# An antibody Fv against the helical face of a NifU domain

This site posed a problem of mixed chemistry: its helices placed nonpolar side chains beside charged ones, so a binder had to cover greasy surface without stranding charges away from water. The target was a bacterial NIF system FeS cluster assembly NifU C-terminal domain-containing protein.

Target sequence: MEEQSEQVQEVLSKLRPFLLRDGGDVELVDVEDGIVRLRLMGACGNCPSSTITLKAGIERALMAEVPGVTEIEQVF

Starting Fv: VH: QITLKESGPTLVKPTQTLTLTCTFSGFSLSDIVILLSWIRQPPGKALEWLALITALDNKHNNPSLKSRLTVTKDTSKNQVVLTMTNMDPVDTATYYCARMDIIIAFDYWGQGTLVTVSS VL: DIQMTQSPSSLSTSVGDRVTITCRASQGIDSYLAWYQQKPGKAPKLLIYEASNLQSGVASRFSGSGSGTDFTFTISSLQPEDVATYFCQQDYIIPYTFGQGTKLEIK

Structure prediction before any mutation:
Amino acid sequence: MEEQSEQVQEVLSKLRPFLLRDGGDVELVDVEDGIVRLRLMGACGNCPSSTITLKAGIERALMAEVPGVTEIEQVF
Amino acid sequence: QITLKESGPTLVKPTQTLTLTCTFSGFSLSDIVILLSWIRQPPGKALEWLALITALDNKHNNPSLKSRLTVTKDTSKNQVVLTMTNMDPVDTATYYCARMDIIIAFDYWGQGTLVTVSS
Amino acid sequence: DIQMTQSPSSLSTSVGDRVTITCRASQGIDSYLAWYQQKPGKAPKLLIYEASNLQSGVASRFSGSGSGTDFTFTISSLQPEDVATYFCQQDYIIPYTFGQGTKLEIK
């Protein structure tokens, strides 16, 4: 659980430059039972079209890079 | 210009191990937004995703093929290598390497290489 | 694994006609679905990603829609160069899976 949370944070930190370029950012809320809870901010949080695309990219990256991640939930 | 090309043997005998190399240019596998996959297509049949490797060196194999698949990369040579053990005639297919941008899909493919598994 | 089922398996129609192909996922995949075109002896070419986004360099006569389990691919006016096999693919959950394809011909 702590190791998985650290892996998630590492992936998010590497994604952050791409998110900032598009006017967005992301915050890890928690990781529990393979569910990663994220808060999307800026354009990522409130822009209907570009936020949805960036959210999909974040989810795909986390599921590919972090063992045991099965679901991504957005928290507001 | 983004390109990918598969290379390796085109004829393999049953039980042998297949090794295919994907050589690519125009992008880096150190880029977190890029995933590289192997995908095959038996003649006249649907595409089957085999495996992928990520920028952080995480590997995912199709569970239907279990431990038969090994994927490795050499970022300095722009190469990804697929090894598939215990080949069988049902594994006869065209093998593709393909890149996925994490916000798009498989946007660039190699031309494919036909591998025939025959006695 | 998520099974992708395409309909129809083959289709023969005339230049200028509207073509519609459907794809159904065995479980919800949000909008994580792509459409590919494949011509004989060639690798697949990405046309549509995330259900409805047109890939760069792809003609505007191609479009996609849907979410959840039911997806539709449309060619608004069939051209001779569109003769090919078309595949849907889910990229929601590994293993990524493809539909069995729809072979499109001109009569």

Nothing was measured at the bench; all structures and binding effects were computed predictions. The prefixes H: and L: mark the binder's heavy and light chains, and unprefixed residues belong to the target. Numbering runs sequentially along each chain.

## The heavy chain around Ala64 and Glu65

The way I saw it, lysine in place of H:His60 was a predicted loss for binding against the starting Fv, the first working design. The histidine had rested against Ala64 and hydrogen-bonded to its backbone. The mutant could not be placed reliably, so I could only infer that a flexible cation substituted poorly for the compact ring.

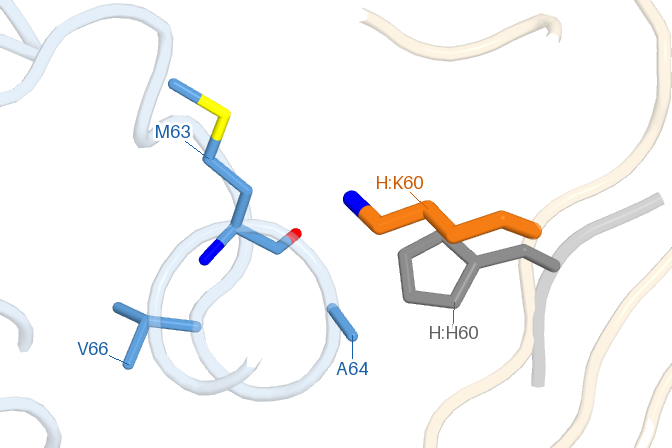
Lysine in place of H:His60 near target Met63, Ala64 and Val66, with the old side chain gray, the new one orange and target residues blue. In every panel, a dashed line is a polar contact in that particular model; only those that persist from model to model count as bonds in the text.

Computationally, the binder carrying lysine in place of H:Leu56 bound very unfavorably compared with the working design. This CDR-H2 leucine had lain against Lys14 and Glu65, with a backbone hydrogen bond to the latter. No dependable pose emerged, but lost nonpolar contact and repulsion from Lys14 were plausible costs.

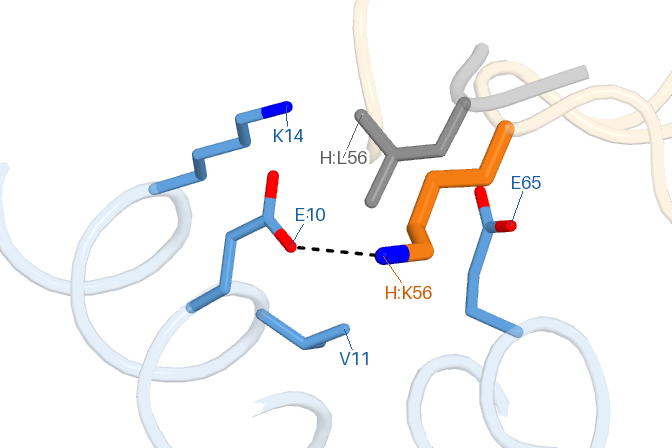
Lysine in place of H:Leu56, with target Glu10, Val11, Lys14 and Glu65.

The computed binding call for tryptophan in place of H:Val33, glutamine in place of H:Leu56, arginine in place of H:Asn58 and serine in place of H:Ile103 was a large loss. The valine had touched Phe18, the leucine Lys14 and Glu65, and the isoleucine Thr53 and Gly57, while the asparagine had hydrogen-bonded to Glu65. With four replacements and no trustworthy model, the blame could not be divided.

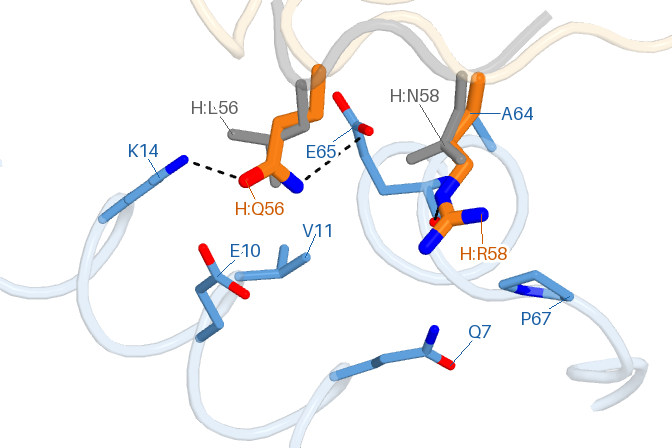
Glutamine in place of H:Leu56 and arginine in place of H:Asn58, near target Lys14, Ala64, Glu65 and Pro67.

Together, lysine in place of H:Leu35, isoleucine in place of H:Thr54, glycine in place of H:His60 and asparagine in place of L:Asp91 seemed to diminish predicted affinity sharply. The original heavy-chain residues had surrounded Ala64, the threonine also hydrogen-bonding to Glu65, and the aspartate had formed a salt bridge with Arg60. The mutant's pose was uncertain, though disturbing so much around one small alanine may have been costly.

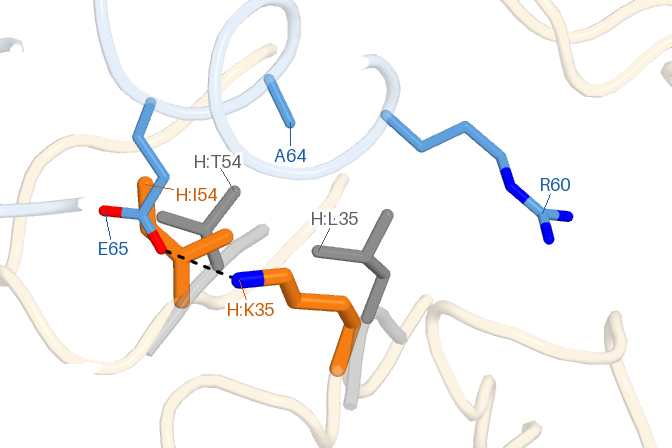
Isoleucine in place of H:Thr54 and lysine in place of H:Leu35, with target Arg60, Ala64 and Glu65.

## CDR-H3 and its neighbors along the Arg60 helix

With histidine in place of H:Ile102, the binder was predicted to hold the target less firmly. The isoleucine had covered Gly57 and Arg60 and made a backbone hydrogen bond to the arginine. No clear pose was obtained; a polar ring probably fitted this close approach to the helix poorly.

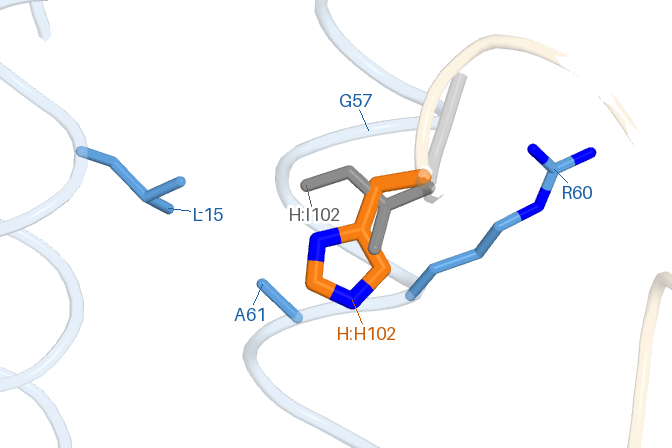
Histidine in place of H:Ile102, with target Leu15, Gly57, Arg60 and Ala61.

As I read the prediction, phenylalanine in place of H:His60 with glutamine in place of H:Ile104 was a large loss for binding. Phenylalanine could not supply the histidine's hydrogen bond to the Ala64 backbone, whereas the isoleucine had only grazed Arg60. That cast suspicion on the phenylalanine, but the mutant gave no reliable structure and neither replacement was tested alone.

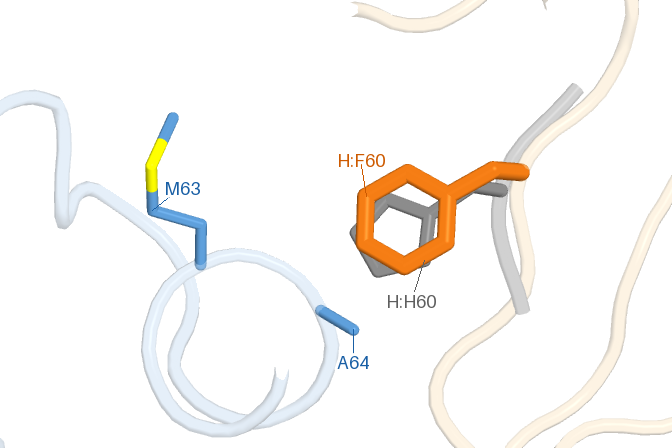
Phenylalanine in place of H:His60, beside target Met63 and Ala64.

Computationally, the binder carrying glutamine in place of H:Ile32, glycine in place of H:His60, tyrosine in place of H:Ile102 and methionine in place of L:Asp91 bound far less favorably than the working design. H:Ile32 had nestled among Lys14, Leu15, Phe18 and Glu65. The mutant made that position polar, removed the ring at Ala64, added bulk near Gly57 and withdrew a countercharge from Arg60. Its pose was unresolved, and the starting Fv remained the working design.

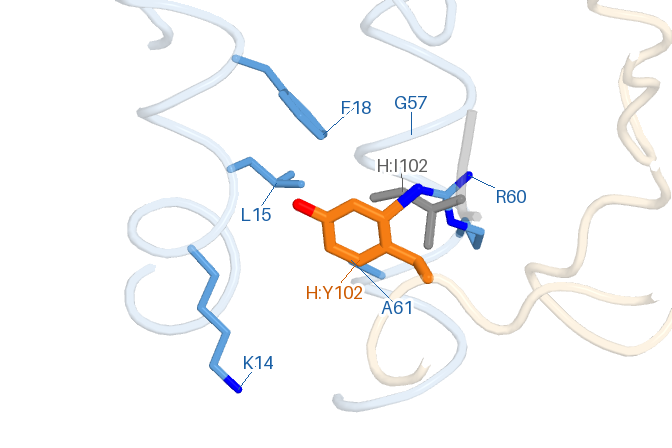
Tyrosine in place of H:Ile102, with target Leu15, Phe18, Gly57, Arg60 and Ala61.

The computed call for valine in place of H:Ile102 with lysine in place of L:Tyr92 was a gain in binding. The shorter valine kept the isoleucine's contacts and added Ala61, while the lysine, like the tyrosine, only brushed Met63. Elsewhere, L:Glu50 gained a salt bridge with Arg60, H:Ala55 a backbone hydrogen bond to Glu65 and L:Tyr32 contact with Glu59, although H:Ile103 drew back from Thr53 and Gly57. This suggested a resettling of the interface, attributable to neither replacement alone. Both entered the working design.

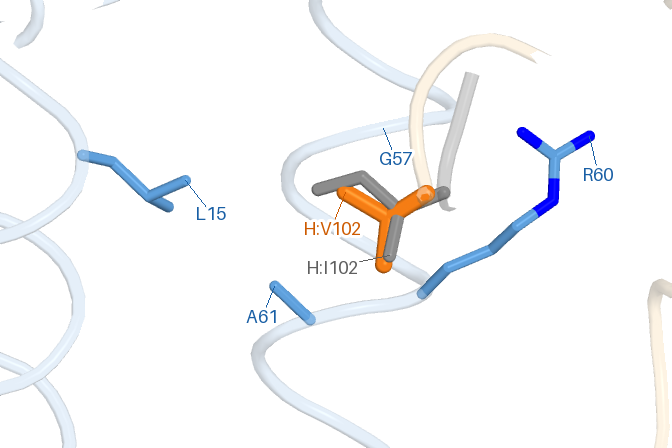
Valine in place of H:Ile102, with target Leu15, Gly57, Arg60 and Ala61.

Serine in place of L:Tyr32 seemed to enhance predicted affinity, and was carried forward. The CDR-L1 tyrosine had leaned on Ala56 and Glu59 and hydrogen-bonded to the glutamate; serine bonded to Arg60 instead. L:Lys92 now formed a salt bridge with Glu59, H:Ile103 reached Leu54, and L:Glu50 met Thr53. Removing the ring may have made room for the new charge pair.

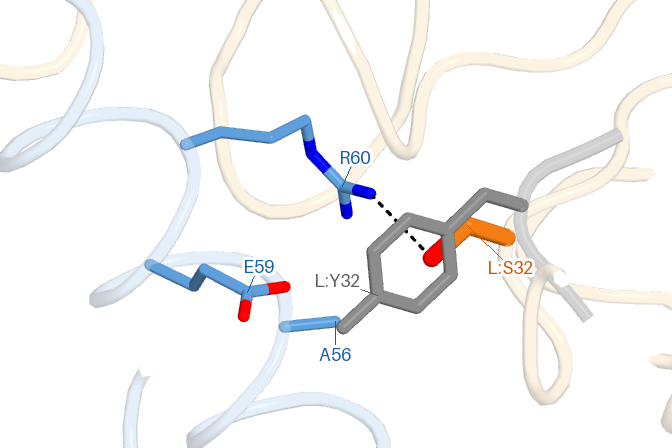
Serine in place of L:Tyr32, with target Ala56, Glu59 and Arg60.

With aspartate in place of H:Val102, the modelled binder held the target far less firmly. The backbone hydrogen bond to Arg60 survived, but the packing against Gly57, Arg60 and Ala61 vanished, as did the bond from L:Ser32 and the contacts with Leu54 and Thr53. New contacts from other residues to Arg60 and Ala56 did not compensate. Despite the nearby arginine, the position apparently needed a nonpolar group, perhaps because a carboxylate is costly to strip of water.

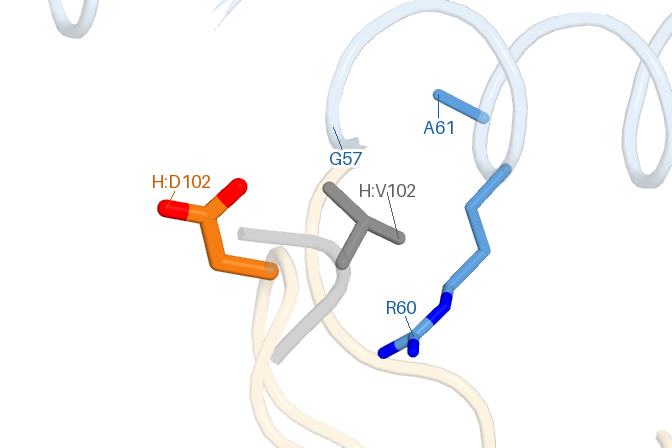
Aspartate in place of H:Val102, with target Gly57, Arg60 and Ala61.

## The nonpolar patch at Phe18 and the Glu65 edge

To my eye, the mutant with leucine in place of H:Val33, serine in place of H:Thr54, phenylalanine in place of H:Ile103 and arginine in place of L:Ser31 was a predicted gain for binding. Leucine stayed on Phe18, and serine kept the hydrogen bond to Glu65 while giving up threonine's packing. Phenylalanine retained Leu54 and Gly57 and extended to Ile58, plausibly covering more nonpolar surface. The arginine, like its predecessor, scarcely reached Ile52, and L:Glu50 left Thr53. All four joined the working design.

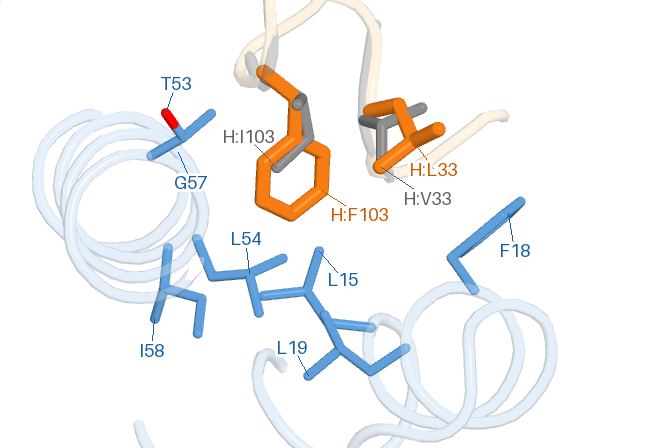
Phenylalanine in place of H:Ile103 and leucine in place of H:Val33, with target Phe18, Leu54, Gly57 and Ile58.

Computationally, the binder carrying arginine in place of H:Ser54 and asparagine in place of H:Leu56 bound unfavorably compared with the working design. Arginine traded serine's hydrogen bond for a salt bridge with Glu65 and touched Ala64. Asparagine bonded to the Glu65 backbone but lost leucine's packing on Lys14 and Glu65. Hydrogen bonds from H:Ala55, H:Asn58 and H:His60 were lost or redirected, which suggested that the existing network was worth more than the added charge pair.

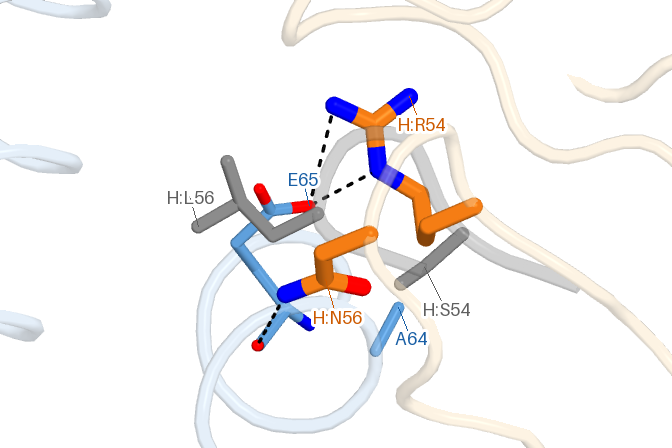
Asparagine in place of H:Leu56 and arginine in place of H:Ser54 near target Ala64 and Glu65, with the old binder laid onto the new pose.

The predicted binding call for threonine in place of H:Ser54 with asparagine in place of L:Asp91 was essentially no change. Threonine kept the Glu65 hydrogen bond and added packing on Ala64 and Glu65. Asparagine lost the salt bridge but still touched and hydrogen-bonded to Arg60, whose charge L:Glu50 may have balanced adequately. Neither replacement was kept.

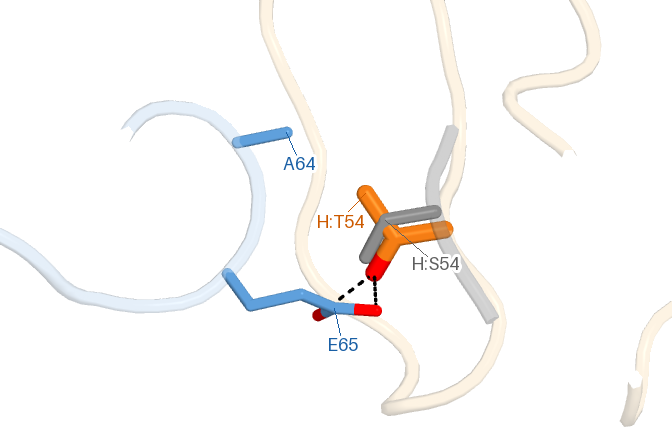
Threonine in place of H:Ser54 in the double mutant, with target Ala64 and Glu65.

Tryptophan in place of H:Leu33 with arginine in place of H:Ala55 seemed to diminish computed affinity greatly. Tryptophan still lay against Phe18, and arginine preserved the backbone hydrogen bond to Glu65, but it pressed a positive charge close to Lys14. H:Phe103 also lost Ile58. Repulsion, the bulk of the indole, or both could have been responsible.

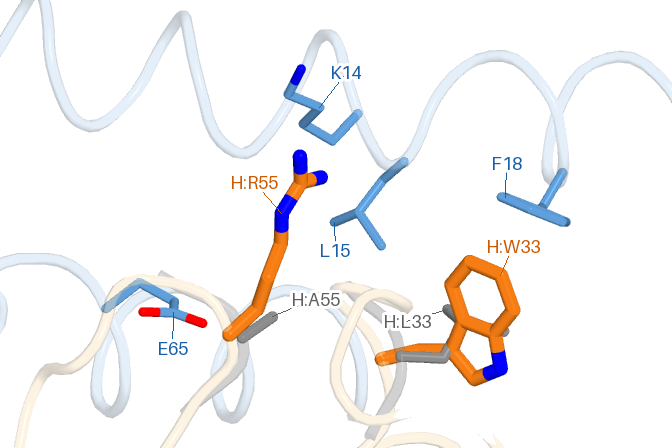
Arginine in place of H:Ala55 and tryptophan in place of H:Leu33, with target Lys14, Leu15, Phe18 and Glu65.

With valine in place of H:Leu33, the binder was predicted to hold the target about as firmly. Both side chains reached Phe18, so either modest aliphatic group appeared sufficient. The working design kept leucine.

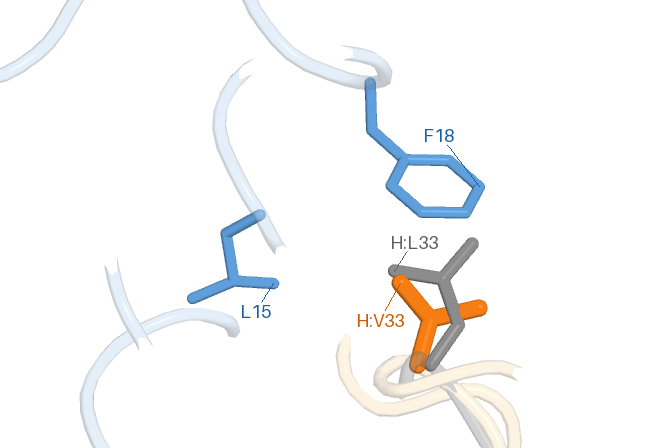
Valine in place of H:Leu33, with target Leu15 and Phe18.

The way I saw it, threonine in place of H:Ser54, on its own, was a non-event for predicted binding. Either hydroxyl bonded to Glu65, and threonine's extra packing on Ala64 and Glu65 brought no evident benefit, so serine stayed. With the neutral result at H:33, this pointed to H:Phe103 as the likeliest source of the earlier four-replacement gain, though it was never separated from L:Arg31.

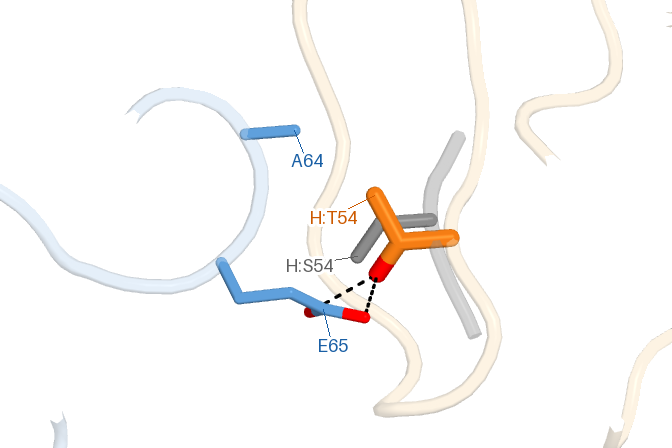
Threonine alone in place of H:Ser54, with target Ala64 and Glu65.

## The whole interface

The best design carried H:Leu33, H:Ser54, H:Val102, H:Phe103, L:Arg31, L:Ser32 and L:Lys92. Its predicted binding was far better than that of the starting Fv, and its interface was modelled with confidence.

Final Fv: VH: QITLKESGPTLVKPTQTLTLTCTFSGFSLSDILILLSWIRQPPGKALEWLALISALDNKHNNPSLKSRLTVTKDTSKNQVVLTMTNMDPVDTATYYCARMDVFIAFDYWGQGTLVTVSS VL: DIQMTQSPSSLSTSVGDRVTITCRASQGIDRSLAWYQQKPGKAPKLLIYEASNLQSGVASRFSGSGSGTDFTFTISSLQPEDVATYFCQQDKIIPYTFGQGTKLEIK

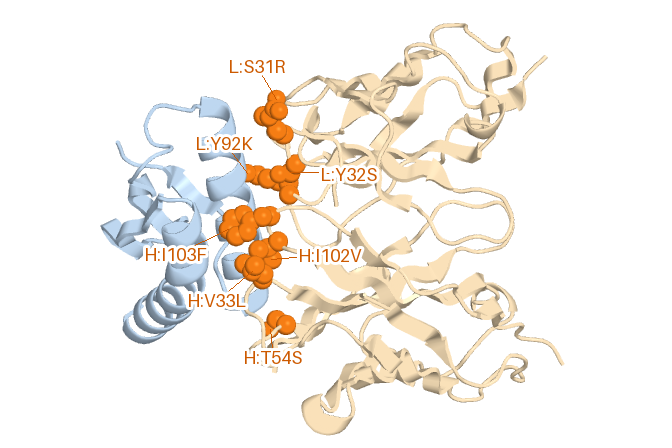
The final complex, with the target pale blue, the binder pale orange and side chains that differ from the start as orange spheres.

The predictions favored nonpolar side chains sized to the helical surface: H:Ile32 and a valine or leucine at H:33 against Phe18, a small branched residue at H:102 over Gly57 and Ala61, and probably phenylalanine at H:103, reaching Leu54 and Ile58. Around Ala64 and Glu65, they favored packing from H:Leu35 and H:Leu56, a small hydroxyl residue at H:54, and hydrogen bonds from H:Asn58 and H:His60.

On the light chain, the preferred designs met Arg60 with L:Ser32, L:Glu50 and L:Asp91, where asparagine also appeared tolerable, and paired Glu59 with L:Lys92. The predictions argued against positive charge near Lys14, histidine or aspartate at H:102, and giving up H:His60. They also preferred serine to a bulky tyrosine at L:32. An opposite charge nearby on the target was not enough reason to trade away a well-fitted nonpolar side chain.